A leucine in a surface loop, with a lysine close by, marks one side of the site addressed here on a DUF6876 domain-containing protein. The site continues across a helix bearing both charged and hydrophobic side chains to a loop that presents a phenylalanine. The binder is a helical miniprotein of 87 residues.

Target sequence: MQQINPETTNPPRLDSTELSTALSQFTGTEHWYRHSLNKRMLYTDGVRYFAKNGGELGAYWLLDKTALEICPLLHRKKQAFGVVSVSVNLDHSADIIVTDGNEQQLLRLDIQFTDLQNGEWRFYLIEEGDHRVMLLLGEY

Starting binder: NYLSEEEREKVQLKLLKESFEIENSTDVKKVKSVFDKMVKAAERFKDPKDREELVRRMKGRKMQFKHRGDKELVKIAQEYIDKVEAI

The predicted pose of the binder on its target:
């Protein structure tokens, strides 16, 4: 095994195909995790795996934007269901598009730089009681 | 003195919002102001995992600065990362 770059301190990360394949294995969740700074936001085993393995530093920034920007937006617009699509380009730029699941765009965020693997990463945001759950498409 | 759980959560939320505000900033003084607040807060976090979260955010900003070629902000980010890690 190649030596990990010590500057980043993370374990070797998966490439885009490996991450996508690993995420496809999540078809449900056994545990729900609470976002530390938005207690109304929960996330699944699959989303937690994504956060740990997305990019070199982890994709926690996406969970943070979801908790602080996207979930409040969905609440204000009375949307019970949302789809978050993150498109990461080879030049490390990205966009986040949030829809209502019926082809209506609710929000677009432009990201100048991310270490998240290139490709398209999608999540559902669904209301469940007084919480909103972030989950992988396969966990729905 | 360490912050209470409620105080820590309020501080962390404010710092996260400020971190988003500097995401695309080239203003050295503004970035330093936010990082200085992060170091001062980290000294009052009881749980080292909360300090690690701040370091992760600073490392993310450092990577962004490096990507756009901002050598001054890269150096500044590393200095503040070192300060938090030394706590």
């Amino acid at each position: 095994m190649q030596q990990i770059n010590p500057e980043t301190t993370n374990p070797p990360r998966l490439d885009s195909t490996e991450l996508s394949t690993a995420l496809s294995q999540f078809t449900g969740t056994e545990h729900w995790y609470r976002h530390s700074l938005n207690k109304r936001m929960l996330y699944t085993d699959g989303v937690r795996y994504f956060a740990k393995n997305g990019g070199e530093l982890g994709a926690y920034w996406l969970l943070d934007k979801t908790a602080l920007e996207i979930c409040p937006l969905l609440h204000r617009k009375k949307q019970a269901f949302g789809v978050v699509s993150v498109s990461v380009n080879l030049d490390h730029s990205a966009d986040i598009i949030v829809t209502d699941g019926n082809e209506q765009q609710l929000l677009r965020l432009d990201i100048q730089f991310t270490d998240l693997q290139n490709g398209e990463w999608r999540f559902y945001l669904i209301e469940e009681g007084d919480h909103r759950v972030m989950l992988l498409l396969g966990e729905y | 003195n360490y912050l209470s759980e409620e105080e820590r959560e309020k501080v962390q939320l404010k710092l996260l919002k400020e971190s988003f505000e500097i995401e695309n900033s080239t203003d050295v003084k503004k970035v330093k102001s936010v990082f200085d607040k992060m170091v001062k807060a980290a000294e009052r976090f009881k749980d080292p995992k909360d300090r690690e979260e701040l370091v992760r955010r600073m490392k993310g900003r450092k990577m962004q600065f490096k990507h756009r070629g901002d050598k001054e902000l890269v150096k500044i980010a590393q200095e503040y990362i070192d300060k938090v890690e030394a706590i």

Every structure and binding outcome described here is a computational prediction rather than a measurement. Each variant carries one substitution and is compared with the parent sequence, the best design up to that point. Only a substitution that improves on the parent is carried forward.

## F20I in helix 1

Binder Phe20 rests against Asp64, Lys65 and Leu68 of the target helix. With F20I, predicted binding weakens. Isoleucine only grazes target Lys65, Leu68 and Glu69, suggesting that it cannot cover the surface the ring did. Binder Glu53 gains a hydrogen bond to target Ser36, and binder Arg57 a salt bridge to target Asp64, but these evidently do not compensate.

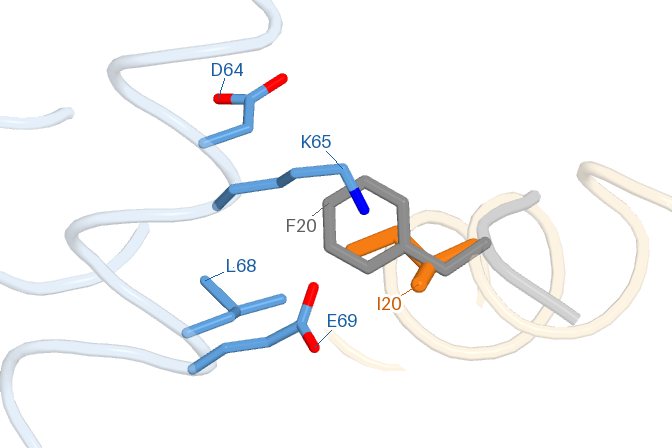
F20I beside target Asp64, Lys65, Leu68 and Glu69, with the old side chain gray, the new one orange and target residues blue. Only one of the repeated predictions is pictured each time, with dashes for its possible hydrogen bonds; the text follows the consensus of the predictions, so the two can differ.

## E9K in helix 1

Binder Glu9 forms a salt bridge with target Lys39. As for E9K, the binder is predicted to end up binding far worse. The lysine merely brushes target Ser36 and Leu37, and binder Lys59 leaves target Leu57. Replacing an attraction with a like charge probably outweighs the polar contacts gained by binder Glu53, Arg57 and Gln64.

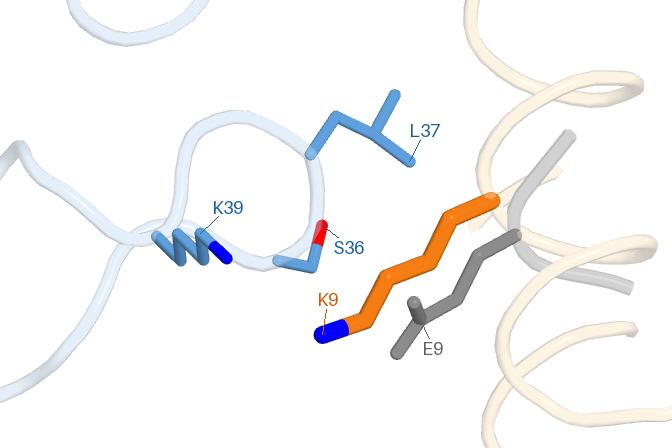
E9K with target Ser36, Leu37 and Lys39.

## L13F in helix 1

Binder Leu13 lies against target Leu68. The computed outcome of L13F for engagement of the target is a loss. Phenylalanine keeps that contact, and binder Glu53 and Arg57 gain the same interactions as with F20I. The contacts do not explain the loss, though the rigid ring may fit less well.

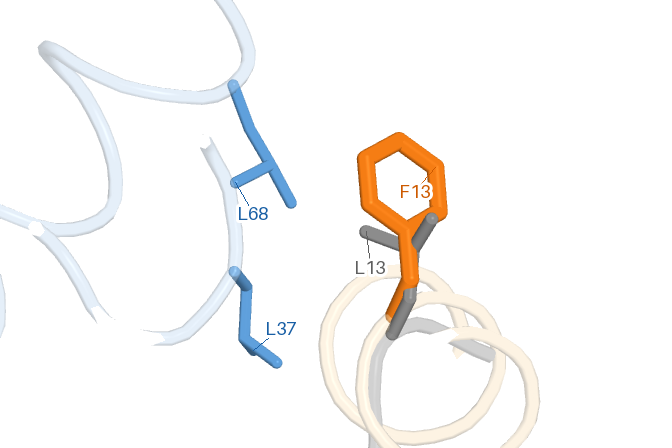
L13F with target Leu37 and Leu68.

## E23Y in the loop after helix 1

Binder Glu23 pairs with the positive charge of target Lys65. The E23Y mutant is expected to bind much less avidly than the parent sequence. Tyrosine settles against target Ile111 instead, and this packing seems a poor exchange for the salt bridge.

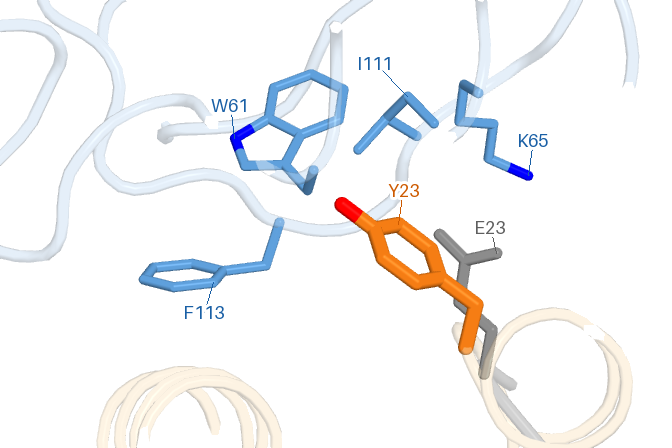
E23Y with target Trp61, Lys65, Ile111 and Phe113.

## E23D in the loop after helix 1

This substitution shortens the acid that pairs with target Lys65 by one methylene group. With E23D, the modelled binder appears to bind less tightly. The salt bridge survives, and binder Phe20 adds contact with target Glu69. Charge alone thus seems insufficient, and the longer glutamate may reach the lysine with less strain.

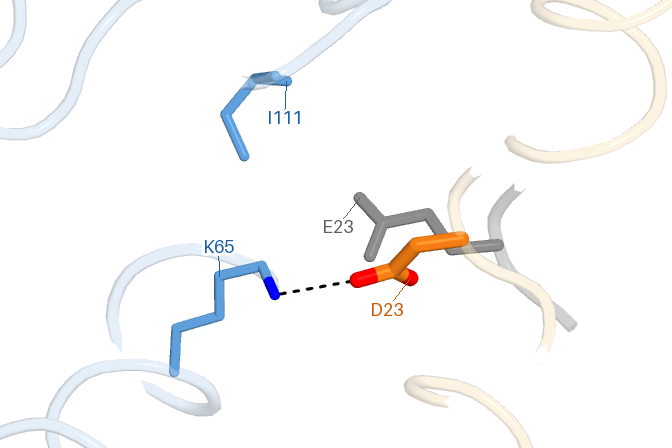
E23D with target Lys65 and Ile111.

## R57W in helix 3

Binder Arg57 makes only glancing contact with target Leu37. With R57W, predicted binding improves. Tryptophan packs against that leucine, and its broad indole ring plausibly shelters the hydrophobic side chain better than a flexible, charged arginine does. R57W joins the parent sequence.

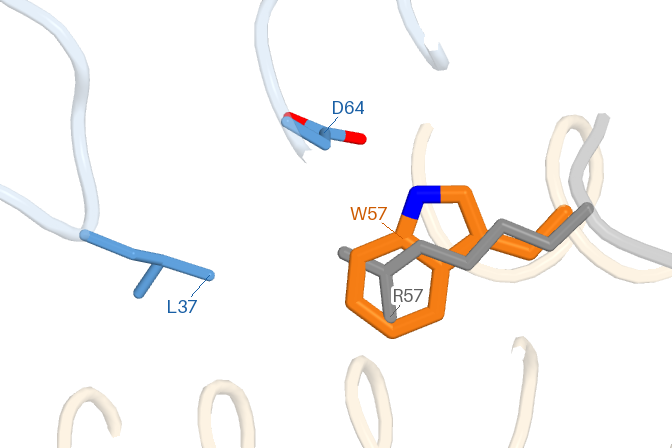
R57W with target Leu37 and Asp64.

## Q12H in helix 1

Binder Gln12 also lies against target Leu37. As for Q12H, the binder is predicted to end up binding worse. Histidine touches the same leucine, so the contacts offer no clear explanation. Glutamine's flexibility may let it follow the surface more closely.

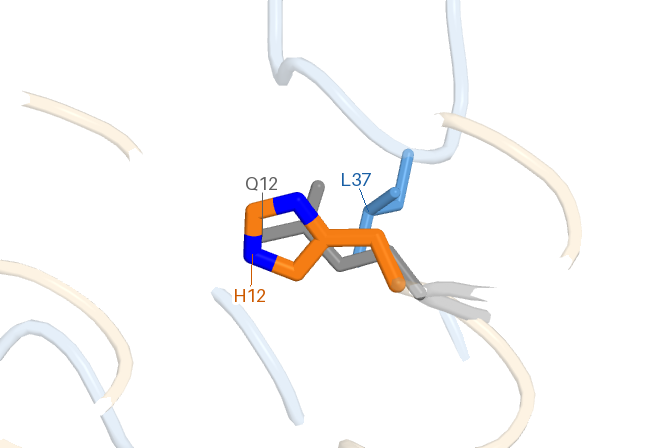
Q12H with target Leu37.

## E23R in the loop after helix 1

Here arginine replaces binder Glu23, the salt-bridge partner of target Lys65. The computed outcome of E23R is a large loss of engagement. The binder can no longer be placed reliably on the target. Repulsion from the lysine is a likely cause, consistent with aspartate being the least damaging replacement at this position.

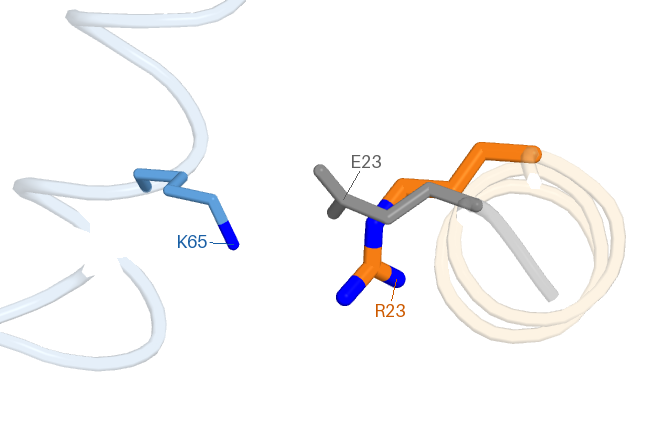
E23R with target Lys65.

## H67K in helix 3

Binder His67 sits against target His92 and Phe113. The H67K mutant is expected to bind less avidly than the parent sequence. Lysine retains only the Phe113 contact, while binder Lys66 gains target Asn5 and binder Lys59 loses target Leu57. A flat imidazole probably suits two aromatic neighbors better than a charged chain does.

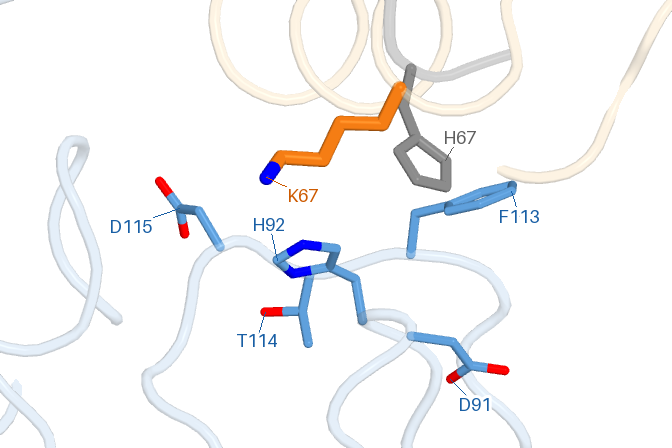
H67K with target Asp91, His92, Phe113, Thr114 and Asp115.

## N24H in the loop after helix 1

Binder Asn24 rests on target Gln112. With N24H, the modelled binder appears to bind less tightly. Histidine preserves the contact, leaving the cause uncertain. The small amide may fit this loop position better than a ring.

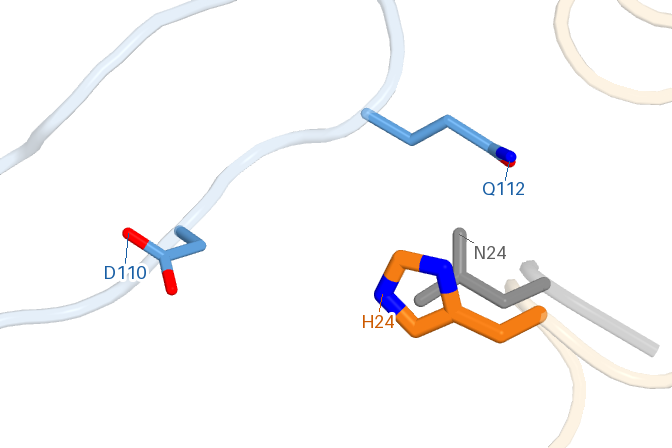
N24H with target Asp110 and Gln112.

## R68F in helix 3

Binder Arg68 has no persistent contact with the target. With R68F, predicted binding improves. Phenylalanine packs against target Gln112, and binder His67 gains a hydrogen bond to the backbone of target Asp91. Binder Leu13 and Arg56 also reach target Leu37 and Leu57, respectively. The ring appears to extend the interface and may seat the whole binder more closely. R68F is carried forward alongside R57W.

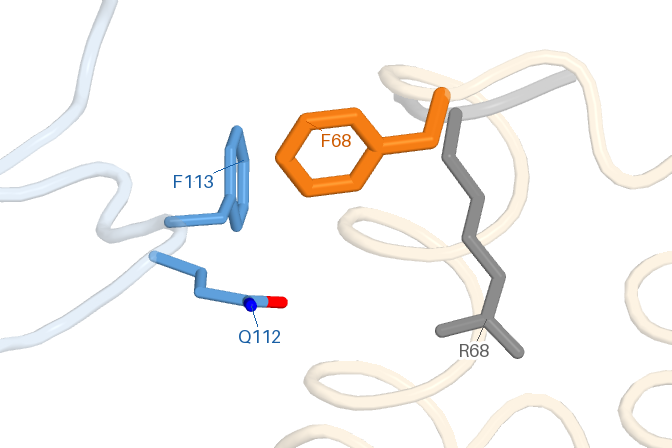
R68F with target Gln112 and Phe113.

## Q78Y in helix 4

Binder Gln78 likewise makes no lasting contact with the target. As for Q78Y, the binder is predicted to end up binding about as well as before. Tyrosine finds no steady partner either, presumably because the position lies outside the interface. The parent sequence keeps glutamine.

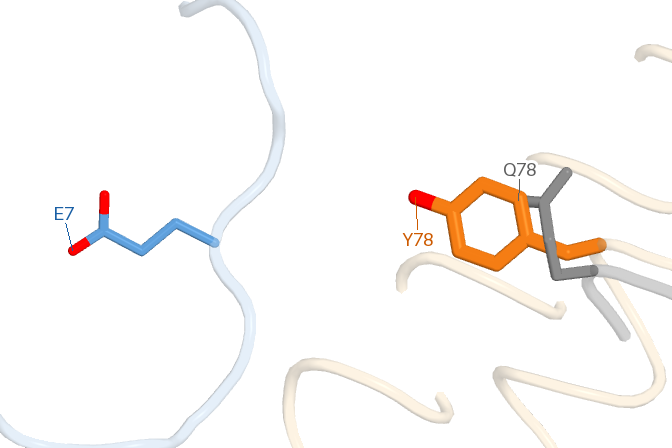
Q78Y with target Glu7.

## E53M in helix 3

Binder Glu53 lies near target Asp64, which carries the same charge. The computed outcome of E53M is essentially no change in engagement. Methionine removes the charge pairing but only skims target Leu37, and the contacts that binder Leu13 and Arg56 gained with R68F disappear. Either these effects cancel or the repulsion costs little. Glutamate is retained.

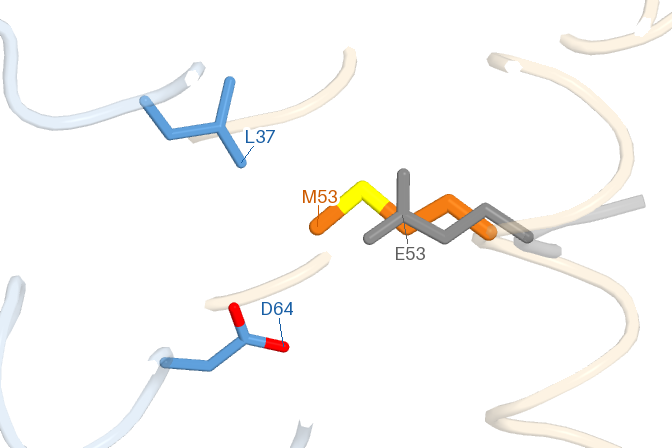
E53M with target Leu37 and Asp64.

## N24S in the loop after helix 1

Serine here replaces binder Asn24, which contacts target Gln112. The N24S mutant is expected to bind far less avidly than the parent sequence. No dependable bound arrangement emerges. Since both a smaller and a larger residue do worse, asparagine may offer a particular fit to the target or support the binder's loop conformation.

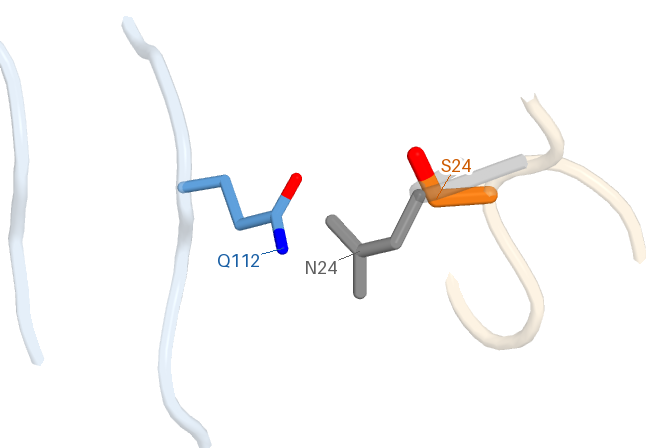
N24S laid onto the parent's pose, with target Gln112.

## K62R in helix 3

Binder Lys62 has no stable partner on the target. With K62R, the modelled binder appears to bind much less tightly. Its position on the target becomes uncertain even though the charge is conserved, and the known contacts do not account for this.

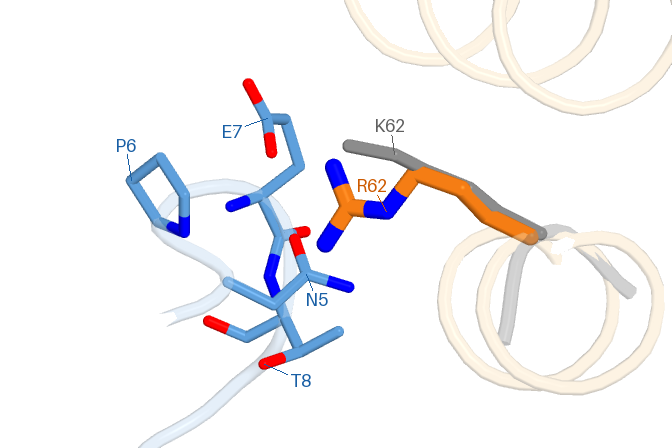
K62R laid onto the parent's pose, with target Asn5, Pro6, Glu7 and Thr8.

## E9S in helix 1

This variant puts a small, neutral residue in place of binder Glu9, the partner of target Lys39. With E9S, predicted binding weakens sharply. The complex cannot be modelled with confidence. Because serine introduces no repulsion, the result suggests that losing the salt bridge is itself costly, here and in E9K.

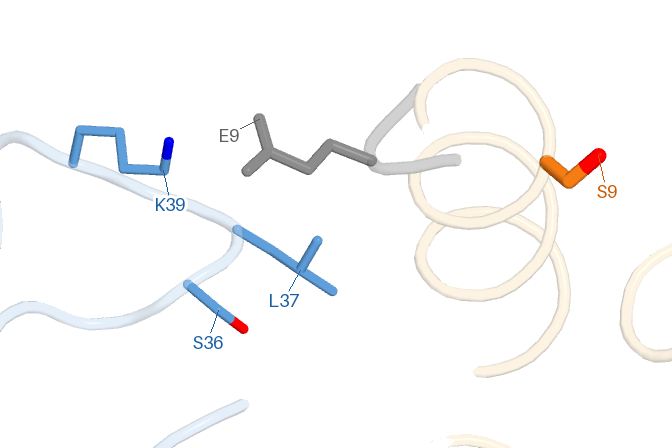
E9S laid onto the parent's pose, with target Ser36, Leu37 and Lys39.

## L16F in helix 1

Binder Leu16 spans target Leu37, Asp64 and Leu68. As for L16F, the binder is predicted to end up binding worse. Phenylalanine keeps the first two contacts but loses Leu68. The branched leucine probably bridges the two target leucines in a way the flat ring cannot.

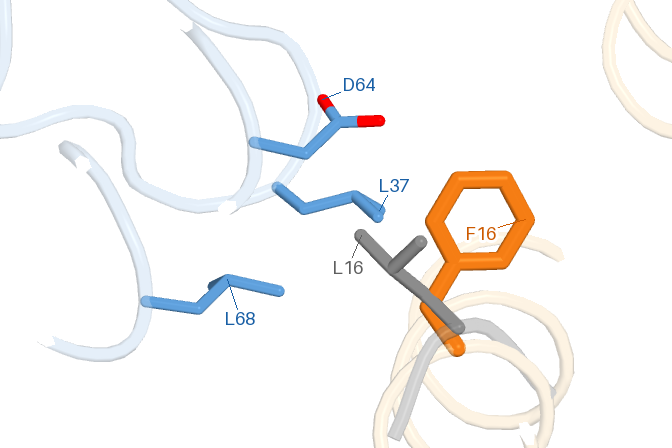
L16F with target Leu37, Asp64 and Leu68.

## What the target favors

The best design combines R57W and R68F. It has a confidently modelled interface and is predicted to bind far better than the starting binder.

Final binder: NYLSEEEREKVQLKLLKESFEIENSTDVKKVKSVFDKMVKAAERFKDPKDREELVRWMKGRKMQFKHFGDKELVKIAQEYIDKVEAI

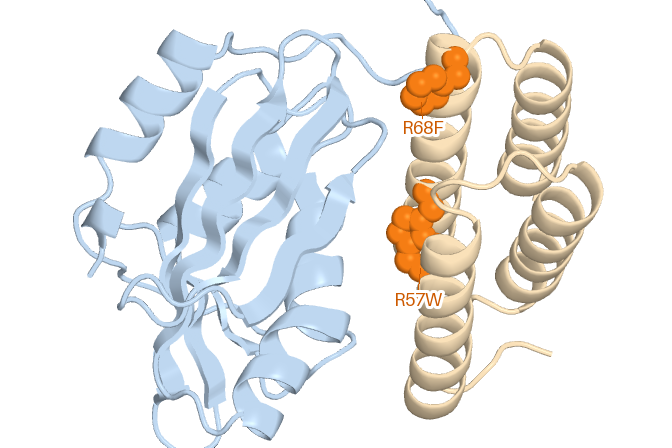
The final complex, with the target pale blue, the binder pale orange and the side chains that differ from the start as orange spheres.

Along binder helix 1, the predictions favor leucines at positions 13 and 16 and phenylalanine at 20, together covering target Leu37 and the helix around Leu68, with Gln12 alongside. Glutamates at binder positions 9 and 23 flank this patch and pair with target Lys39 and Lys65. Asparagine is preferred at binder position 24, against target Gln112.

On binder helix 3, the predictions favor tryptophan at 57, histidine at 67 against target His92 and Phe113, and phenylalanine at 68 against target Gln112. The tryptophan's contact with target Leu37 is seen on its introduction but is not among the steady contacts of the final model. Binder Arg56, Lys59, Met63 and Gln64 complete the surface around target Leu57, Tyr60 and Phe113, although no variant tests them.

The predictions argue against removing or reversing either flanking charge, shortening binder Glu23 or Phe20, replacing Asn24 with histidine or serine, and introducing H67K or K62R. Aromatic rings help where they replace the loosely engaged arginines at binder positions 57 and 68, but are disfavored at 12, 13 and 16, where the existing side chains already pack against the target.